# Side-chain swaps in a nanobody against an HNHc domain protein

The target is an HNHc domain-containing protein: MQRPKHSYVRSPTLLRNAREIPCQHCGADDGTVVAAHANWGGGRGRSIKADDNLIASLCFLCHAELDQGKNMSKIDRQAMWVAAHLKTCSKLILLGLWPDKVPISALMATGLISD

The starting binder is a nanobody (VHH): QVQLQESGGGLVQAGGSLRLSCAASGNNYIIDAGGWYRQAPGKEREFVAGITGEGNTLYADSVKGRFTISRDNAKNTVYLQMNSLKPEDTAVYYCAVNLRSRSRGTPSKRYWGQGTQVTVSS

Predicted starting complex, target first:
Amino acid sequence: MQRPKHSYVRSPTLLRNAREIPCQHCGADDGTVVAAHANWGGGRGRSIKADDNLIASLCFLCHAELDQGKNMSKIDRQAMWVAAHLKTCSKLILLGLWPDKVPISALMATGLISD
Amino acid sequence: QVQLQESGGGLVQAGGSLRLSCAASGNNYIIDAGGWYRQAPGKEREFVAGITGEGNTLYADSVKGRFTISRDNAKNTVYLQMNSLKPEDTAVYYCAVNLRSRSRGTPSKRYWGQGTQVTVSS
């Protein structure tokens, strides 16, 4: 049997909980925080939706900076999102808001090795 | 140094209207996204409305249907139209904008206005 080309992680609970913590980029707790997926590539060459465990808690203006920061290189946008993602994962786990059945993101598992 | 010019505040009767403006000075900067926040005495600053460069908007629940955020790219300005004002809307209103330089390679940066008082009398 062949496995699917990809597997999806979907968790409405995780996405909802990500809105309940402050912005993990600027610290704002202003009621605008959303669960921002890693989809800065637009969908070009994509047939797969981003997994729900790959999210960063960002306020409206930080999310807009990520999506519309045309002066920012792809590498810089990815770095901004990854830093916020790692803080988001850590914060949700600390608060007991990471659902038990949702796998920890691969970036969290590997990205914490770097010095 | 970037300057934001806020205007349009003042004293108004309940049920009245005001329009706030926030303009970025100089030809060298573009507003990538903008928003309005407000702070009443003894309270924390709260989000009111936001608009992206593509025109997507977000409103606090307390102002939905009464306030409209818009932008004029030619004037490099963000507006907040405030209708059906209530005494609870009394606050200092701050614009917050993400500005980028027209120069290549400069990422956008967040700037805050100095604030304008809005007072709604009953």
């Amino acid at each position: 049997m062949q496995r699917p080309k990809h597997s999806y992680v979907r968790s409405p609970t995780l996405l909802r909980n990500a809105r309940e913590i402050p912005c993990q980029h600027c610290g704002a707790d202003d009621g605008t925080v959303v669960a921002a997926h890693a989809n800065w590539g637009g969908g070009r060459g994509r047939s797969i939706k981003a997994d729900d465990n790959l999210i960063a808690s960002l306020c409206f203006l930080c999310h807009a900076e990520l999506d519309q920061g045309k002066n920012m290189s792809k590498i810089d946008r990815q770095a901004m999102w990854v830093a916020a993602h790692l803080k988001t994962c850590s914060k949700l786990i600390l608060l007991g808001l990471w659902p038990d059945k949702v796998p920890i993101s691969a970036l969290m598992a590997t990205g914490l090795i770097s010095d | 140094q970037v300057q934001l010019q806020e205007s349009g505040g003042g004293l108004v009767q309940a049920g009245g209207s005001l329009r706030l403006s926030c303009a970025a000075s100089g030809n060298n900067y573009i507003i990538d996204a903008g928003g309005w926040y407000r702070q009443a005495p003894g309270k924390e600053r709260e989000f009111v409305a936001g608009i992206t460069g593509e025109g997507n908007t977000l409103y606090a629940d307390s102002v939905k249907g009464r306030f409209t955020i818009s932008r004029d790219n030619a004037k490099n300005t963000v507006y907040l139209q405030m209708n059906s004002l209530k005494p609870e809307d009394t606050a200092v209103y701050y614009c917050a904008v993400n500005l980028r330089s027209r120069s290549r390679g400069t990422p956008s940066k967040r700037y805050w206005g100095q604030g304008t008082q809005v007072t709604v009398s009953s």

Residues are numbered sequentially along each chain, not by an antibody scheme. The site combines helical target residues, including Phe60, Leu61, Glu65 and Gln68, with loop residues such as Asp30, Thr32 and Asn71. At the start, the binder's framework and CDR2 cover the target's Phe60, while CDR3 reaches Leu61 and Asn71.

All structures and changes in binding come from a model's predictions, not from experiments. Each design is built on the running best and compared with it.

## P107A

The binder's Pro107, in CDR3, has no lasting contact with the target. What does alanine do here?

The design is about as likely to bind, by the model, and the start remains the running best. Ala107 only grazes the target's Glu65 and Met72, probably too lightly to matter.

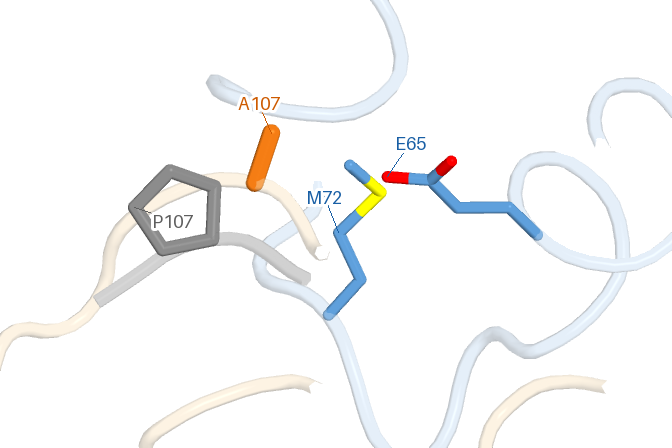
P107A near the target's Glu65 and Met72, with the old binder laid onto the new pose; old side chains are gray, new ones orange and target residues blue. Each close-up shows one of several predicted models, with close polar atoms joined by dashes; the text follows the consensus of the predictions, so the two can differ.

## L58F/T106I/R110Y

The binder's Leu58, in CDR2, rests against the target's Thr32 and Phe60. In CDR3, Thr106 brushes the target's Asn71 and Arg110 lies against Leu61. How do three more hydrophobic side chains fare?

By the model, binding becomes far less likely, and the swaps are dropped. No reliable pose emerges. The rings may fit poorly where more flexible side chains sat, but no single swap can be blamed.

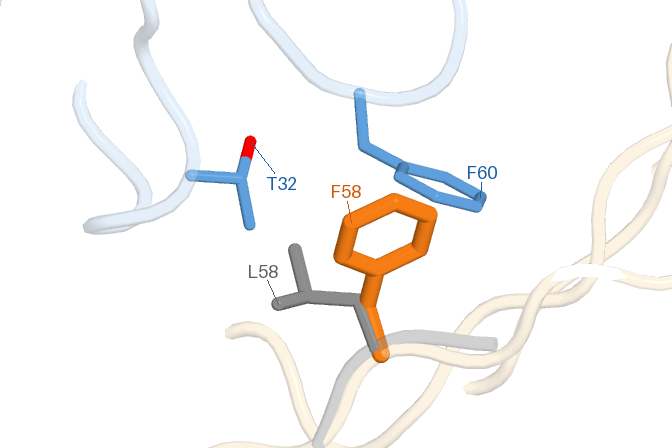
L58F laid onto the earlier pose, beside the target's Thr32 and Phe60.

## S101A

The backbone of the binder's Ser101, in CDR3, hydrogen-bonds to the target's Asn71. Does losing the serine hydroxyl matter?

The predicted chance of binding hardly moves, so the running best stands. Ala101 holds no steady contact, which suggests that both the hydroxyl and the backbone bond are dispensable.

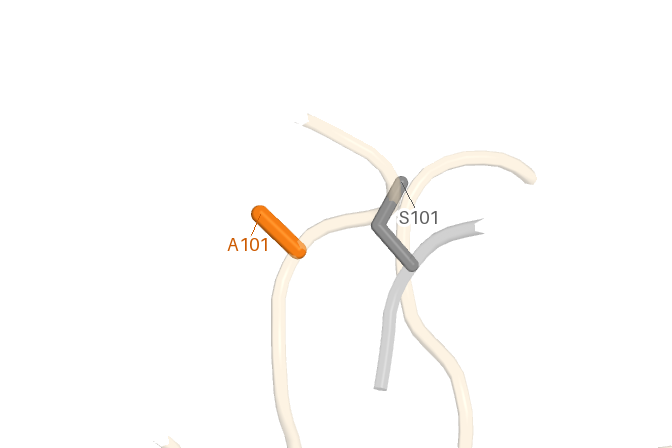
S101A, with no target residue close enough to be drawn.

## G34P

The binder's Gly34, in CDR1, sits at the edge of contact with the target's Phe60 and Leu61. What follows from a proline?

The model finds this design far less likely to bind and cannot place it with confidence, so glycine stays. Proline restricts the backbone and removes an amide hydrogen, which may distort this part of the binding face.

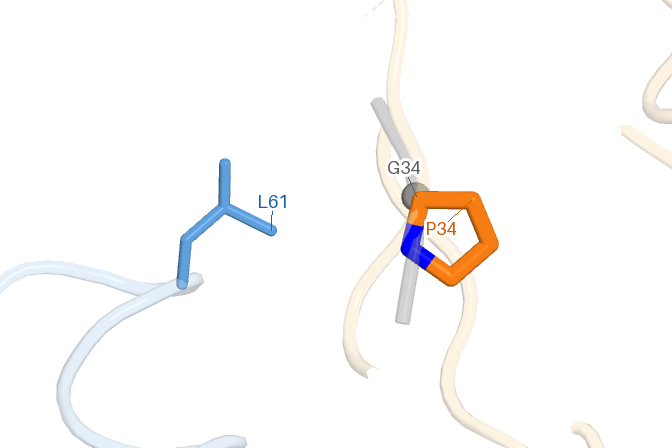
G34P laid onto the earlier pose, beside the target's Leu61.

## L58Y/S108K

The binder's Leu58 covers the target's Thr32 and Phe60, and Ser108 in CDR3 lightly touches Glu65. What happens with tyrosine and lysine?

Predicted binding is far less likely, and neither swap is kept. Lysine might seem a natural partner for glutamate, but there is no dependable pose to show such a pairing. Either larger side chain could be crowding the interface.

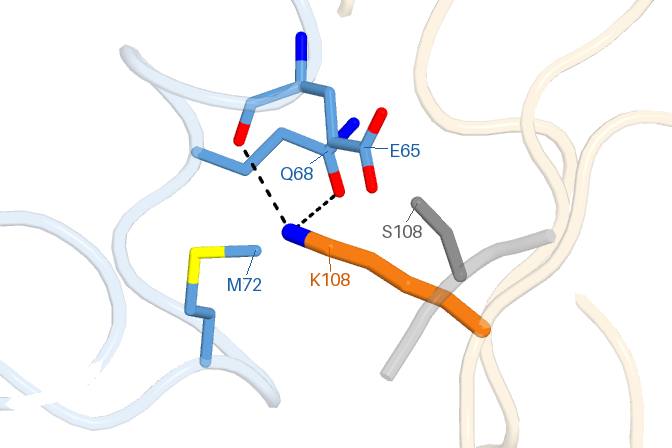
S108K with the target's Glu65, Gln68 and Met72.

## N98T/R110G

In CDR3, the binder's Asn98 hydrogen-bonds to the backbone of the target's Leu61, and Arg110 leans on the same residue. What comes of shortening both?

The design is far less likely to bind, by the model, and is set aside without a trustworthy pose. Threonine may not reach the backbone, and glycine has no side chain to cover the leucine. Either loss could be responsible.

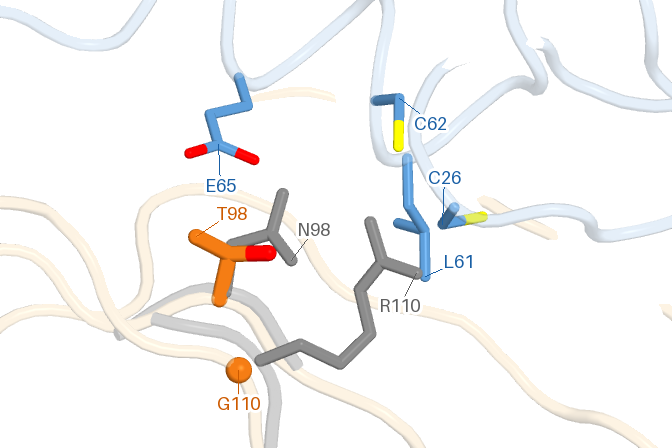
N98T/R110G laid onto the earlier pose, with the target's Cys26, Leu61, Cys62 and Glu65.

## A96M

The binder's Ala96, at the base of CDR3, just reaches the target's Leu61. How does a longer hydrophobic side chain do?

Methionine makes binding far less likely in the model, so alanine stays. The pose becomes uncertain. Although methionine suits leucine chemically, there is probably too little room for it here.

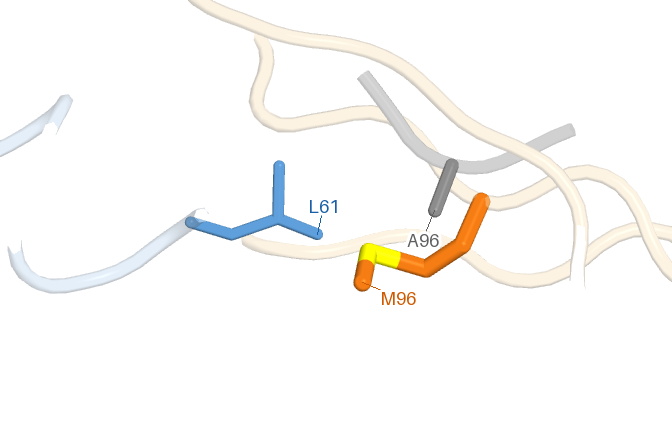
A96M beside the target's Leu61.

## D32T/G105R

The binder's Asp32, in CDR1, skims the target's Gln68, and Gly105, in CDR3, skims Asn71. What do threonine and arginine bring?

This design is more likely to bind, by the model, and becomes the running best. The binder's new Thr32 hydrogen-bonds to the target's Glu65 and nestles against Asn71, while Arg105 grazes Asp76. Both swaps make the binder less negative near acidic residues, which plausibly helps, though their shares cannot be separated.

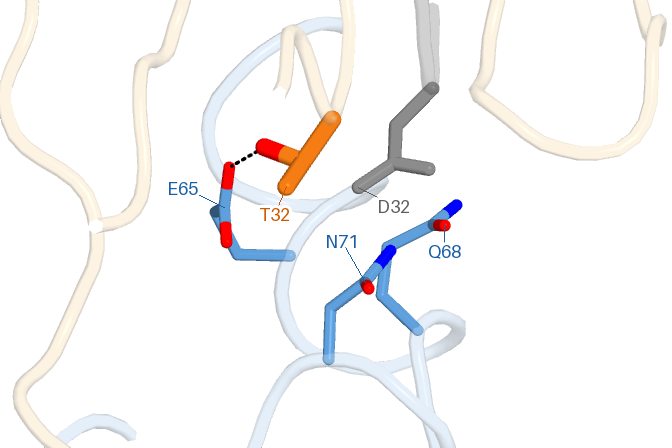
D32T with the target's Glu65, Gln68 and Asn71.

## G50E/R110F

The binder's Gly50, in CDR2, has marginal contact with the target's Phe60, and Arg110 rests on Leu61. How are glutamate and phenylalanine received?

The predicted likelihood of binding falls steeply, no clear pose remains, and the pair is discarded. Glutamate may force charge and bulk against the target's ring, or phenylalanine may be a poor substitute for the flexible arginine.

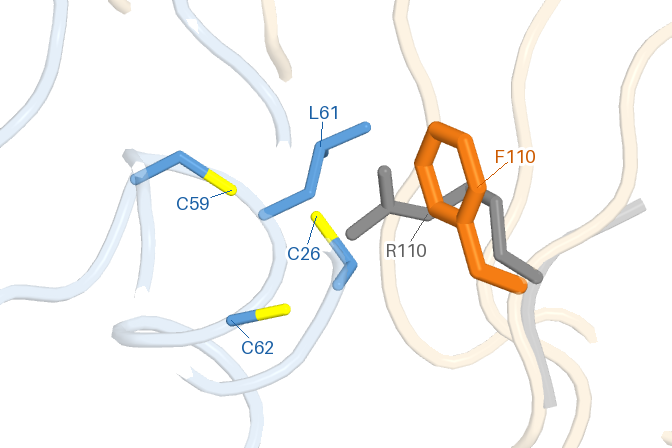
R110F laid onto the earlier pose, with the target's Cys26, Cys59, Leu61 and Cys62.

## G53P/E54D/R105T

In CDR2, the binder's Gly53 brushes the target's Gln68 and Glu54 brushes Asp67. Arg105 lightly meets Asp76. What is the effect of changing all three?

By the model, the design is far less likely to bind, and it goes no further. Its placement is unreliable, and the faint old contacts explain little. Proline may bend CDR2 unfavorably, or the lost positive charge may matter.

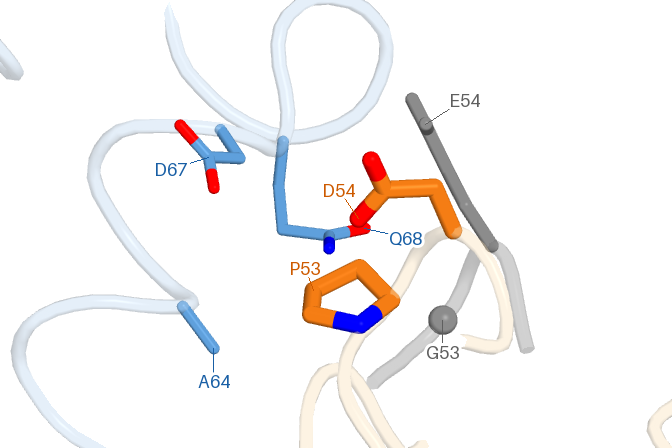
G53P/E54D laid onto the earlier pose, with the target's Ala64, Asp67 and Gln68.

## N98R/R110Y

The binder's Asn98 bonds to the backbone of the target's Leu61, with Arg110 alongside. What if position 98 carries the arginine and 110 a tyrosine?

Binding is again predicted to be far less likely, with no settled pose, so both original residues stay. Arginine may be too long to reproduce asparagine's bond, though the tyrosine could equally be at fault.

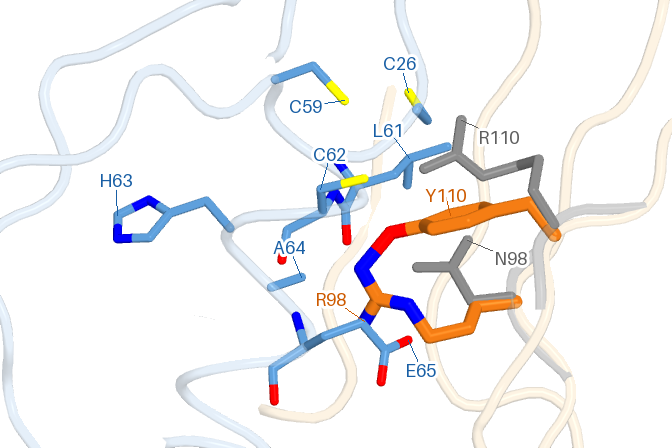
N98R/R110Y laid onto the earlier pose, with target residues including Leu61, Cys62 and Glu65.

## L58I/N98K

The binder's Leu58 meets the target's Thr32 and Phe60, while Asn98 holds the backbone of Leu61. How do a leucine isomer and a lysine compare?

They leave the design far less likely to bind, by the model, and are not kept. No convincing pose is found. Lysine may overshoot the backbone partner, or isoleucine's earlier branch may spoil the fit against Phe60.

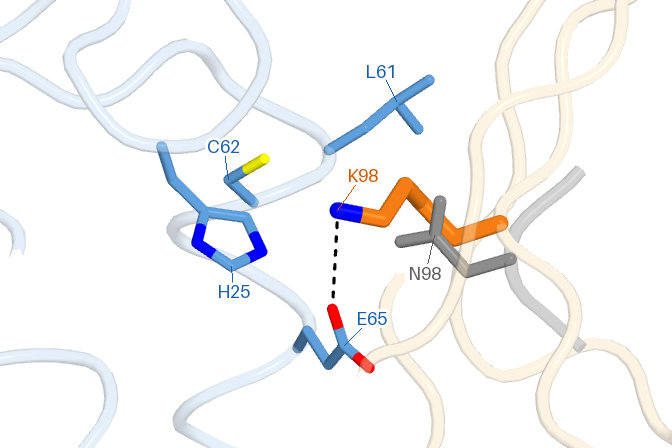
N98K with the target's His25, Leu61, Cys62 and Glu65.

## G53Y

The binder's Gly53 makes only glancing contact with the target's Gln68. What does a large aromatic side chain do in its place?

The model rates the design more likely to bind, making it the running best. Tyr53 itself still only grazes Gln68, but the binder's Thr32 shifts its packing from the target's Asn71 to Gln68. The benefit may be indirect, as the contacts do not clearly explain it.

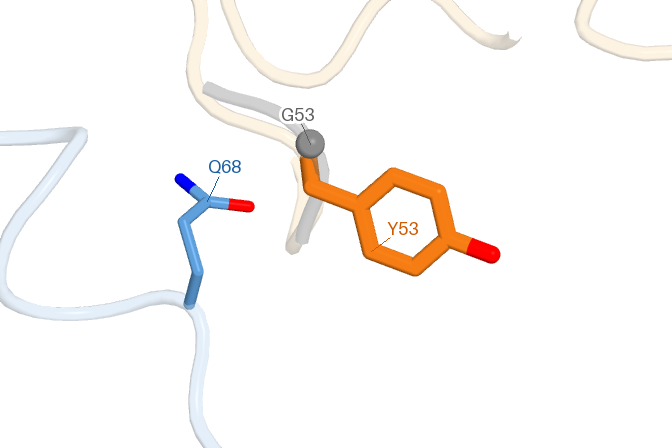
G53Y beside the target's Gln68.

## G50Y/A96L/S108K

The binder's Gly50 and Ala96 lightly touch the target's Phe60 and Leu61, respectively. Ser108 now hydrogen-bonds to Glu65 through both backbone and side chain. What happens when all three grow?

The design is far less likely to bind, by the model, has no credible pose and is dropped. Each position has already been enlarged in a design that fared badly, so crowding is plausible, though only position 96 has been tested alone.

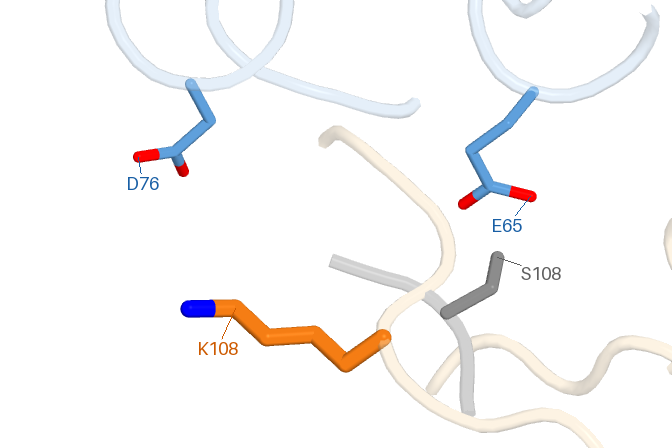
S108K laid onto the earlier pose, with the target's Glu65 and Asp76.

## N98D

The binder's Asn98 still hydrogen-bonds to the backbone of the target's Leu61. How does aspartate, nearly identical in shape, perform?

In the model it makes binding less likely, so asparagine stays. Asp98 puts a negative charge close to the target's Glu65 and lacks the amide that can donate a hydrogen bond. With the earlier swaps here, this suggests that both size and neutrality matter.

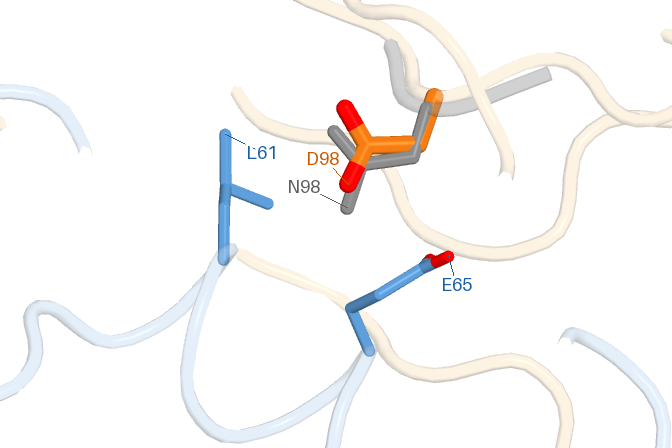
N98D with the target's Leu61 and Glu65.

## N56G/P107Y/S108G

The binder's Asn56, in CDR2, brushes the target's Phe60. Pro107 now lies against Met72 and Asp76, and Ser108 bonds to Glu65 through backbone and side chain. What results from two glycines and a tyrosine?

This design is far more likely to bind, by the model, and takes over as the running best. Tyr107 fits against the target's His25, Glu65, Met72 and Met80. Gly108 keeps the backbone bond to Glu65, and Gly56 still just brushes Phe60. Elsewhere, the binder's Thr32 regains a hydrogen bond to Glu65, and Tyr53 rests against and bonds to Asn71.

The ring at 107 plausibly covers a partly hydrophobic patch that alanine or proline cannot, perhaps eased by the flexible glycine next door. No swap is isolated, however.

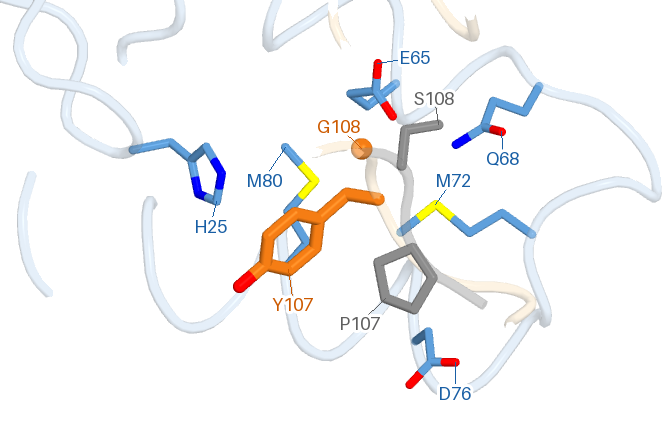
P107Y/S108G with the target's His25, Glu65, Gln68, Met72, Asp76 and Met80.

## R105H

The binder's Arg105 now lies along the target's Asn71, Met72 and Ser73. It hydrogen-bonds to the backbone of Lys70 and pairs backbone to backbone with Ser73. What changes with histidine?

By the model, binding is about equally likely, and the running best keeps arginine. His105 loses the Lys70 bond and the packing against Ser73, but retains the backbone pairing and the contacts with Asn71 and Met72. Those shared features may matter more than a full positive charge.

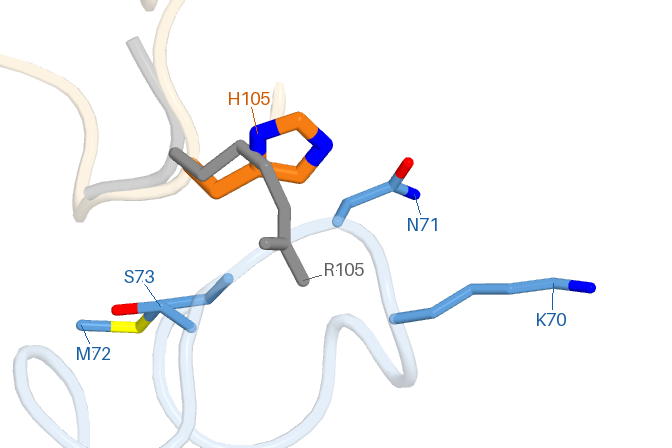
R105H with the target's Lys70, Asn71, Met72 and Ser73.

## What this target wants from a binder

The best design overall carries D32T/G53Y/N56G/G105R/P107Y/S108G: QVQLQESGGGLVQAGGSLRLSCAASGNNYIITAGGWYRQAPGKEREFVAGITYEGGTLYADSVKGRFTISRDNAKNTVYLQMNSLKPEDTAVYYCAVNLRSRSRRTYGKRYWGQGTQVTVSS

It has a confidently predicted interface and, by the model, is far more likely to bind than the start.

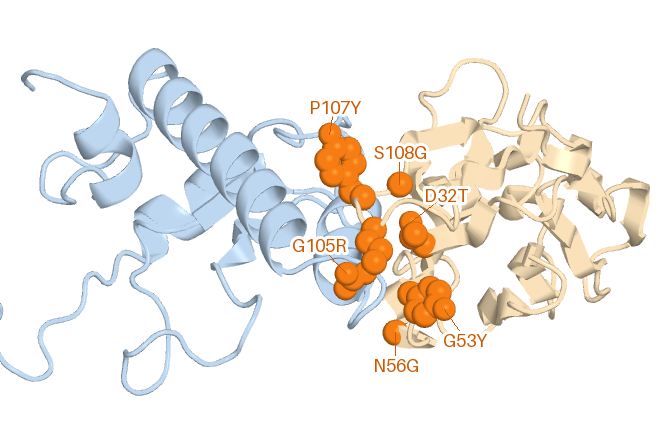
The final complex, with the target pale blue, the binder pale orange and side chains that differ from the start as orange spheres.

The predictions favor keeping the original contacts around the target's Phe60 and Leu61. The binder's Phe47, Thr52 and Leu58 cover Phe60, Arg110 lies against Leu61, and Tyr37 hydrogen-bonds to nearby Asp30. Every design that replaces Leu58 or Arg110 fares far worse, though always with other swaps present.

Around the target's Glu65, the model favors neutral hydrogen-bond donors: the binder's Thr32, the backbone of Gly108, and Asn98, which also holds the backbone of Leu61. Tyrosine suits binder position 53, beside the target's Asn71, and position 107, against His25, Met72 and Met80. Along the target's loop from Lys70 to Ser73, the binder's Arg100 bonds to Asn71, position 105 accepts arginine or histidine, and position 101 tolerated alanine in the starting design.

The predictions argue against proline at binder position 34, extra bulk at 96 and negative charge at 98. Less certainly, since these swaps never come alone, they also disfavor large residues at 50, proline at 53, and long basic side chains at 98 or 108.